Designing a minibinder for an SMI1/KNR4 family protein

Target, an SMI1/KNR4 family protein: MSRIAQVIVLAPYADEVMEPLTRPDDSRSWQGHFEPLDLFVGGWVIEFNRMEPRSGLLRHLESLPWPDPGRVQVLIHDEEDDCFGLWMIHDGRLVEVQLPHTQRFHAPAPPSDEFAPSPGYLWRTDTGDSVPAKLSPERQDPRPAW

Starting binder: MTIDIDIDEDKYVVTVVVTDDDGKKIARLVGDLQIYKDFDGKEHRLVFMEIQVKDPDTGEIEYHIGVSPAESKEELKSILFTVILRAVLRVRNR

The predicted pose of the binder on its target:
Amino acid sequence: MSRIAQVIVLAPYADEVMEPLTRPDDSRSWQGHFEPLDLFVGGWVIEFNRMEPRSGLLRHLESLPWPDPGRVQVLIHDEEDDCFGLWMIHDGRLVEVQLPHTQRFHAPAPPSDEFAPSPGYLWRTDTGDSVPAKLSPERQDPRPAW
Amino acid sequence: MTIDIDIDEDKYVVTVVVTDDDGKKIARLVGDLQIYKDFDGKEHRLVFMEIQVKDPDTGEIEYHIGVSPAESKEELKSILFTVILRAVLRVRNR
């Protein structure tokens, strides 16, 4: 049984910005590519199973030349965390925005010796305990492994 | 064809019903509405929706699931109208 994590990007007028991310590209730190949402304009989705790399996706999204950064909305749904959340760009970084009537039901699971942290876990710097210690420079990013 | 849009911001529910000229309901959208403020205090809306469209030839229901943002109730109405119309026309123009 595979666990799925979904990332949905909602960004009006961003077809040119998102188009390269809809094509396969082996140079990215994260696996796969976005697909346009059915029936909607300005929406894209990508899915990850448990074993697909996802590190660096949020940093990549932050770096894009968005025509309207204030309208970029990134939804993360992670079956492993049994949670749903919204991230928006604030001062050049994706930061979680509290949606009314939502809560994360489970704490992120810690990494194990046999496996990297679960692809679906979110690590927040404001908790302190979620960031793996003694990491390479790339893994010293305090945000989740997204 | 008649498209009836109801946005109830007190109950956080959105409903769209499409009725043909014979009075038959041919499509329905039901949505869960989220209203929130960003870091600058700007109000945003998200609607998480399920769309059901009847195929006029087969009678089968086609299901669609989606999410759409809006910055105002007026923009939300425009988006809902566009989305439901696209869904209906896709089925009818096959």
């Amino acid at each position: 049984m595979s666990r799925i994590a979904q990332v949905i990007v909602l960004a009006p007028y961003a077809d040119e910005v998102m188009e390269p991310l809809t094509r396969p590209d082996d140079s990215r730190s994260w696996q796969g590519h976005f697909e346009p949402l059915d029936l909607f304009v300005g929406g894209w989705v990508i899915e990850f199973n448990r074993m697909e790399p996802r590190s660096g996706l949020l940093r990549h999204l932050e770096s894009l030349p968005w025509p309207d950064p204030g309208r970029v909305q990134v939804l993360i749904h992670d079956e492993e965390d049994d949670c749903f959340g919204l991230w928006m760009i604030h001062d050049g970084r994706l930061v979680e925005v509290q949606l009314p009537h939502t809560q994360r039901f489970h704490a992120p699971a810690p990494p194990s010796d046999e496996f990297a942290p679960s692809p679906g876990y979110l690590w927040r710097t404001d908790t302190g305990d979620s960031v793996p210690a003694k990491l390479s420079p790339e893994r010293q990013d305090p945000r989740p492994a997204w | 064809m008649t498209i009836d849009i109801d946005i109830d911001e007190d109950k956080y529910v959105v409903t769209v019903v499409v009725t043909d000229d014979d009075g038959k309901k041919i499509a329905r959208l039901v949505g869960d509405l989220q209203i929130y403020k960003d870091f600058d205090g700007k109000e945003h809306r998200l609607v998480f929706m399920e769309i059901q469209v009847k195929d006029p030839d087969t009678g089968e229901i086609e299901y669609h699931i989606g999410v759409s943002p809006a910055e105002s109730k007026e923009e939300l109405k425009s988006i809902l109208f566009t989305v439901i119309l696209r869904a209906v026309l896709r089925v009818r123009n096959r």

All structures and outcomes here are computed predictions, and none has been tested experimentally.

1. Is the Q34M, F39R mutant predicted to retain less affinity than the starting binder? Prediction: Yes, far less, with no reliable binding pose. The binder's loop residue F39 lay against target H90, V95 and V97, while its strand residue Q34 only grazed target L99 and P100. Charged arginine may suit the valines poorly, though either mutation could be responsible. The start remains the running best.

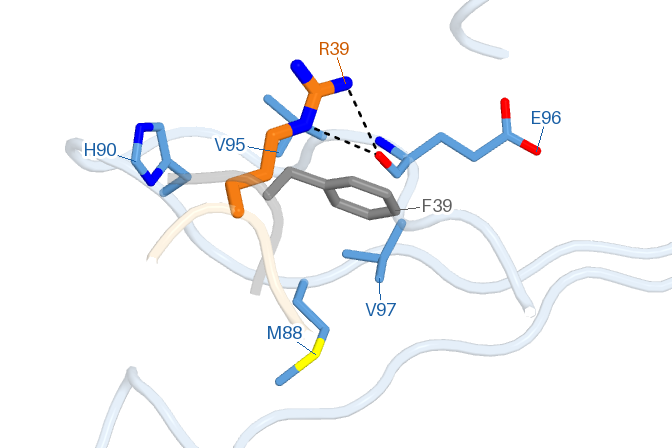
F39R near target H90, V95 and V97, with the old side chain gray, the new one orange and target residues blue. Each close-up shows one of several predicted models, with close polar atoms joined by dashes; the discussion ignores those that don't recur across predictions.

2. If you tried E71L with V83Y, what would you anticipate for binding? Prediction: A steep expected decline, and the model cannot place the mutant. The binder's loop residue E71 formed a salt bridge with target R71, and its helix residue V83 touched target F40. Leucine removes the charge and tyrosine adds bulk, but their effects cannot be separated.

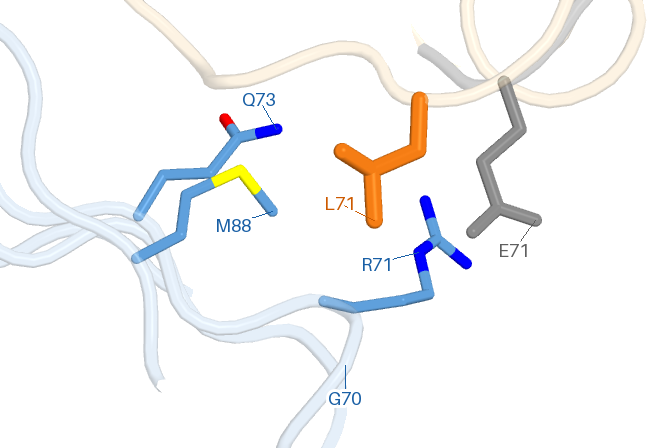
E71L, overlaid on the earlier pose, near target G70, R71 and Q73.

3. Do Q34D, I65V and G66T improve predicted binding? Prediction: No, they make it much worse, leaving the pose uncertain. All three are binder strand positions with marginal contacts, Q34 near target L99 and the others near target F40. Such light contacts do not explain the loss.

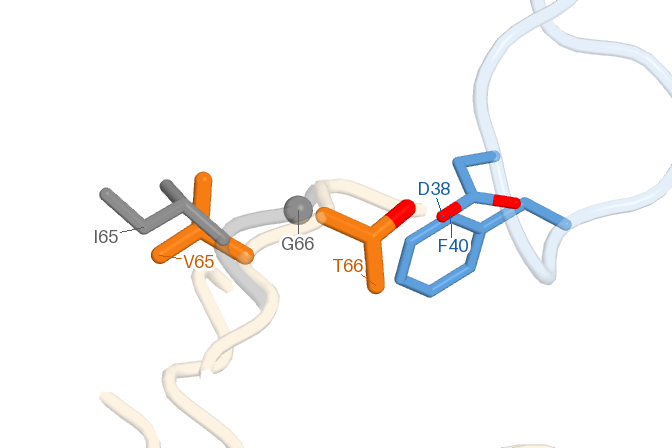
I65V and G66T, overlaid on the earlier pose, near target D38 and F40.

4. Is this binder improved by F39D with A87F? Prediction: It appears not; modelled binding worsens greatly and no dependable pose emerges. Aspartate strips the binder of the ring that covered target V95 and V97. Phenylalanine may also crowd the spot where the binder's small helix residue A87 met target L39.

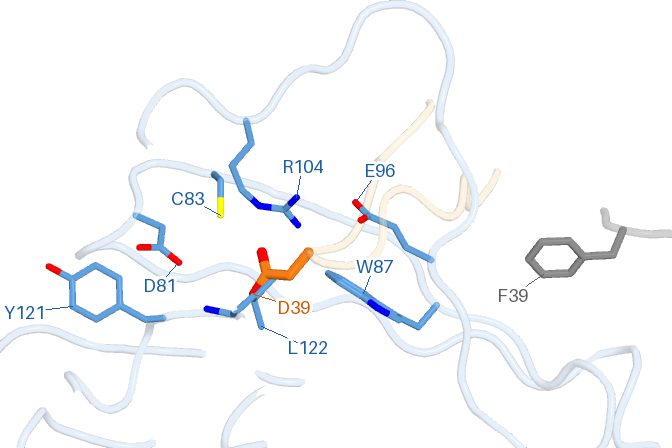
F39D, overlaid on the earlier pose, with target W87, E96 and R104 among the residues drawn.

5. Is the F39Y, L46W mutant predicted to strengthen or weaken binding? Prediction: To weaken it sharply, with no settled placement. Tyrosine preserves the binder ring that faced target H90 and V95. Tryptophan is a more drastic change and may not fit where the binder's strand residue L46 rested on target L86.

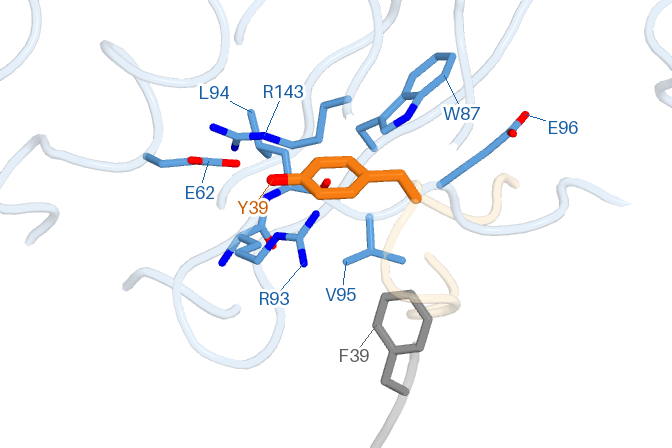
F39Y, overlaid on the earlier pose, with target L94, V95 and E96 among the residues drawn.

6. Does the V83W, R90N mutant retain less computed affinity than the running best? Prediction: Yes, much less, and its pose is unresolved. The binder's helix residue R90 paired with target D38 and leaned on target L39; asparagine has neither its charge nor its reach. Tryptophan at binder position 83 may also be too large beside target F40.

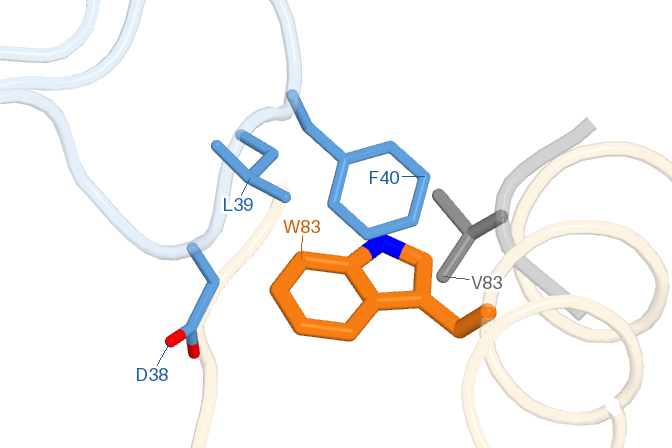
V83W near target D38, L39 and F40.

7. What would you anticipate from L46R with E71D? Prediction: A large decline in modelled binding, without a trustworthy pose. Arginine brings charge to the binder's hydrophobic contact with target L86, which is probably costly. Aspartate keeps the negative charge that faced target R71, but on a shorter arm.

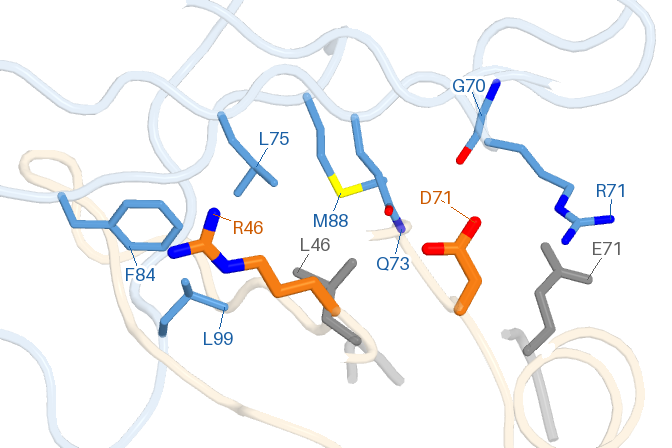
L46R and E71D, overlaid on the earlier pose, near target R71, L75 and F84.

8. Do V67W and R86T improve predicted binding? Prediction: No, it becomes far worse, and the docking is uncertain. The binder's strand residue V67 nestled among target I8, L10 and L75, where tryptophan may lack room. Threonine is probably too short to replace the hydrogen bond from binder helix residue R86 to the backbone of target L39.

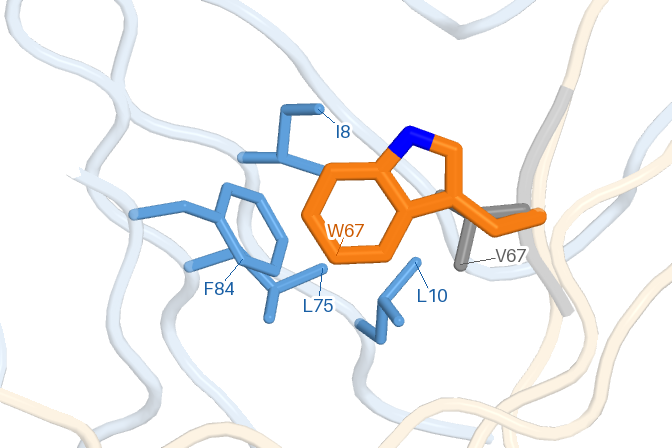
V67W, overlaid on the earlier pose, near target I8, L10, L75 and F84.

9. Is this binder improved by F39Y, V83I and R86K? Prediction: It appears so; computed binding improves, and this mutant becomes the running best. Binder Y39 keeps target H90 and V95 but loses V97, I83 holds the contact with target F40, and K86 gives up the hydrogen bond, merely brushing target L39. Binder E50 and Q52 gain contacts with target P119 and F115, respectively. No single mutation can be credited, but tyrosine's acceptability here points to L46W as the problem in mutant 5.

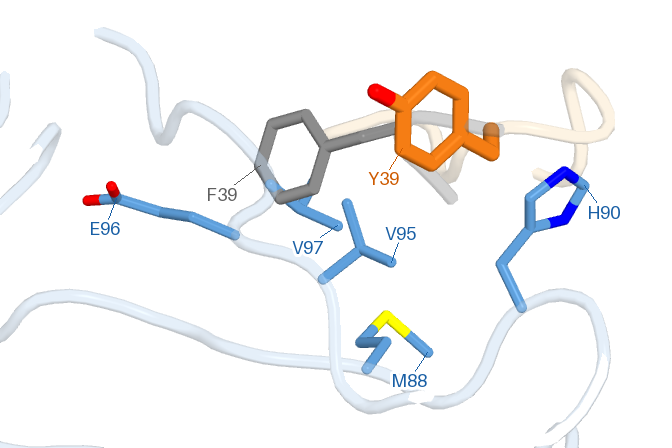
F39Y near target H90, V95, E96 and V97.

10. Is L33I with K86G predicted to strengthen or weaken binding? Prediction: To weaken it severely, leaving no credible pose. The binder's strand residue L33 made a backbone hydrogen bond to target R104, which isoleucine could in principle keep. Binder K86 hardly touched target L39, so the contacts explain little; glycine may destabilize the helix.

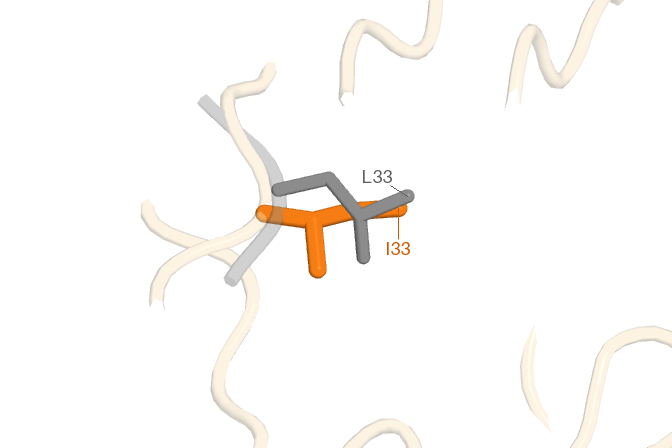
L33I, overlaid on the earlier pose, with no target residue close enough to draw.

11. Is the K54Y, K86Y mutant expected to retain less affinity than the running best? Prediction: Yes, far less, and the model finds no firm placement. The binder's strand residue K54 lay against target E114, and K86 skimmed target L39. Two rigid rings replace flexible, positive side chains, perhaps a poor exchange next to a glutamate.

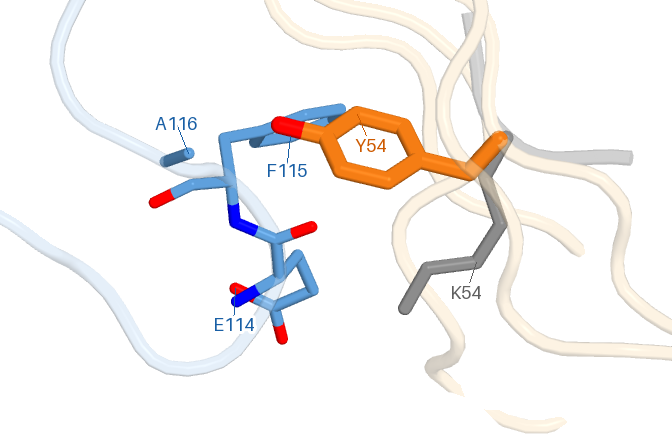
K54Y, overlaid on the earlier pose, near target E114, F115 and A116.

12. If you tried Q34L with H44R, what would you anticipate? Prediction: Essentially no change in modelled binding, so the running best stands. Binder L34 makes firmer contact with target L99 than glutamine did. On a binder strand, R44 keeps histidine's contact with target M88 and adds a hydrogen bond to the backbone of target G70, but approaches the like-charged target R71. Contacts with target L10, S118 and P119 disappear, so gains and losses may cancel.

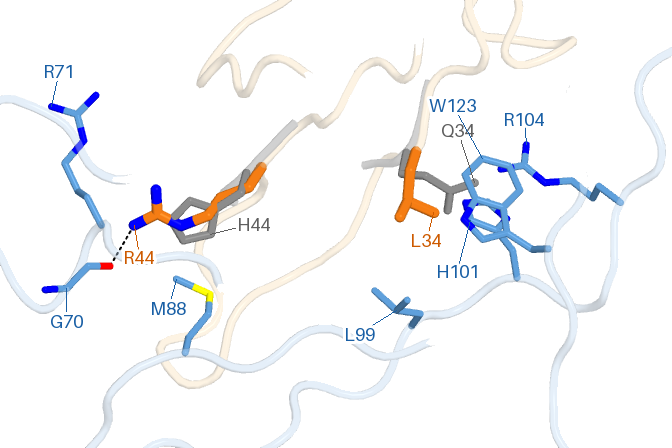
Q34L and H44R near target G70, R71, M88 and L99.

13. Do Y12E, Q34A and Y39D improve predicted binding? Prediction: No, they make it worse. On a binder strand, E12 hydrogen-bonds to target H101, where tyrosine had rested, and A34 only grazes target L99. Binder D39 keeps target H90 but loses V95, again suggesting that a ring suits this spot. Binder A87 gains target L39, but contacts with target L75, S118 and P119 are lost.

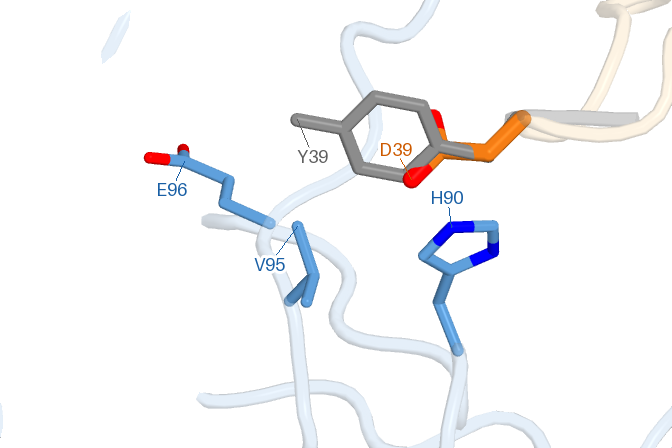
Y39D near target H90, V95 and E96.

14. Is this binder improved by V30T with H44Y? Prediction: It appears not; expected binding falls steeply and the pose is unreliable. The binder's strand residue V30 scarcely reached target A109, while H44 sat against target M88. Since position 44 accepted the long, flexible arginine, any trouble there may come from tyrosine's broad ring, though V30T could be responsible.

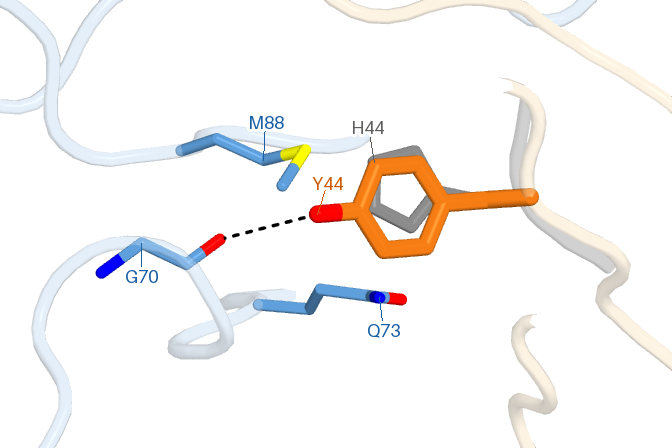
H44Y near target G70, Q73 and M88.

15. Is the Y36N, F48V, V67Y mutant predicted to strengthen or weaken binding? Prediction: To weaken it greatly, with no clear pose. Binder Y36 hydrogen-bonded to target Q73 and covered L86, M88, V97 and L99, while binder F48 met target L75, F84 and L122. Shrinking both strand residues probably leaves this hydrophobic surface poorly covered, and tyrosine at binder position 67 may crowd target I8, L10 and L75.

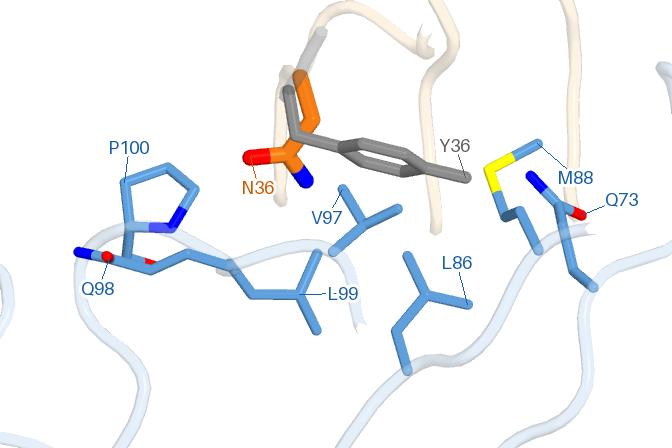
Y36N, overlaid on the earlier pose, near target Q73, L86, M88 and V97.

16. Does the D38E, I65V mutant retain less predicted affinity than the running best? Prediction: Yes, much less, and it cannot be docked with certainty. The binder's strand residue D38 touched target M88, and I65 just reached target F40. The contacts do not explain why such conservative changes cost so much, although I65V also appears in mutant 3.

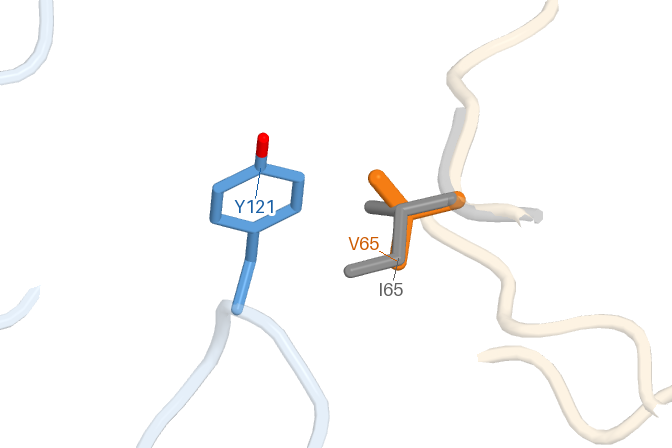
I65V, overlaid on the earlier pose, with target Y121.

17. What would you anticipate from A27S with Q34A? Prediction: A decline in computed binding. The binder's strand residue A27 grazed target F115, whereas serine makes no lasting contact. Binder A34 skims target L99 and T102. Binder P69 gains target F40, but binder Y36, M49 and E50 lose target M88, F40 and P119, respectively, so a small shift across the interface may be the cause.

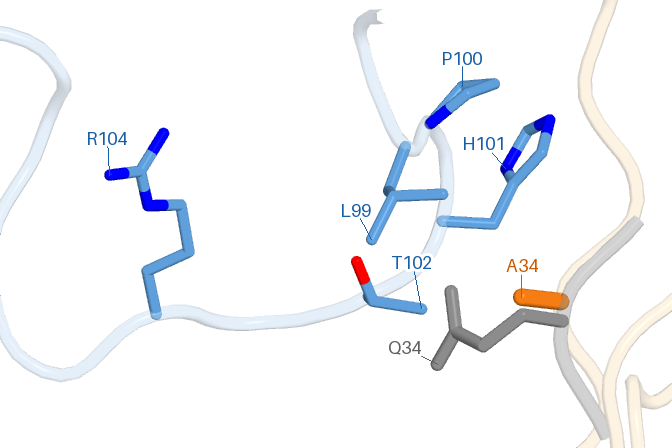
Q34A near target L99, P100, H101 and T102.

18. Do V13I and S68I improve predicted binding? Prediction: Yes, and this mutant becomes the running best. Binder strand position 13 has no steady target contact before or after. On another binder strand, I68 offers target F40 more hydrophobic surface than serine did. Binder P69 and I79 also gain target F40, and I83 gains target L39, while contacts with target E114 and F115 vanish. Better enclosure of F40 is a plausible cause, though V13I may contribute indirectly.

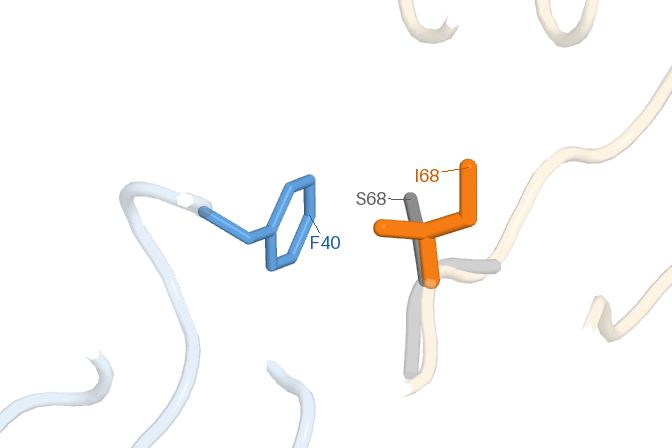
S68I beside target F40.

19. Is this binder improved by Q34N with E71V? Prediction: It appears so; modelled binding improves, and both mutations are kept. Binder N34, like glutamine, only brushes target L99 and P100. Binder V71 still lies against target R71 without the salt bridge, so losing that bridge is unlikely to be the whole explanation for mutant 2. Contacts form between binder L46, I83 and A87 and target L75, F40 and L39, respectively, suggesting a snugger hydrophobic fit.

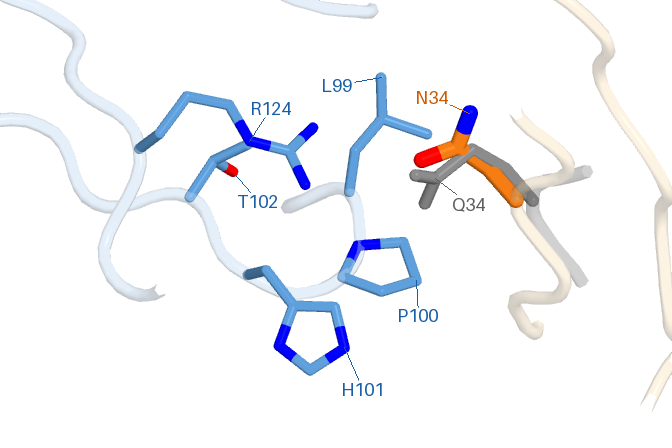
Q34N near target L99, P100 and R124.

Mutant 19 is the best overall, carrying V13I, Q34N, F39Y, S68I, E71V, V83I and R86K. It is predicted to bind far better than the start, with a confidently modelled interface.

Final binder: MTIDIDIDEDKYIVTVVVTDDDGKKIARLVGDLNIYKDYDGKEHRLVFMEIQVKDPDTGEIEYHIGVIPAVSKEELKSILFTIILKAVLRVRNR

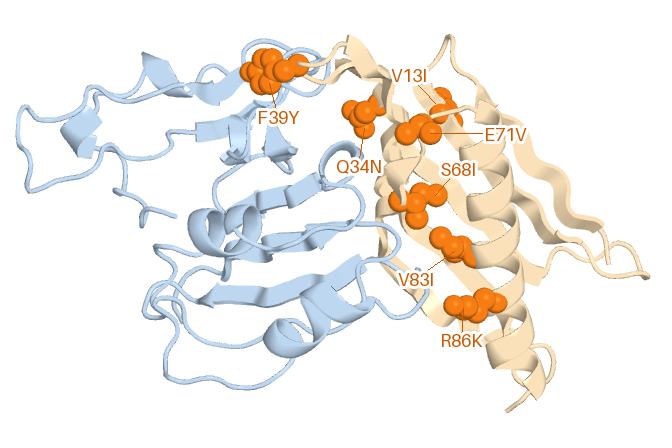
The final complex, with the target pale blue, the binder pale orange and side chains that differ from the start as orange spheres.

The predictions favor a binder that covers the target's hydrophobic strands with well-sized side chains. Binder Y36 spans target L86, M88, V97, L99 and P100 while hydrogen-bonding to Q73. Binder L46 and F48 cover target L75 and L99, and compact V67 fits target I8, L10 and L75. An aromatic ring at binder position 39 suits target H90, V95 and V97, and the final tyrosine also hydrogen-bonds to the backbone of target E96.

They also favor surrounding the target's loop residues L39 and F40 with small or medium nonpolar groups: binder I68, P69, I79, I83 and A87. Salt bridges join binder R90 to target D38 and binder E75 to target R71, while binder position 71 needs no charge.

The predictions disfavor charge at binder positions 39 and 46, shrinking Y36 and F48, and introducing large rings at 46, 67, 83 or 87. Every mutation was tested in combination, so these preferences remain inferences.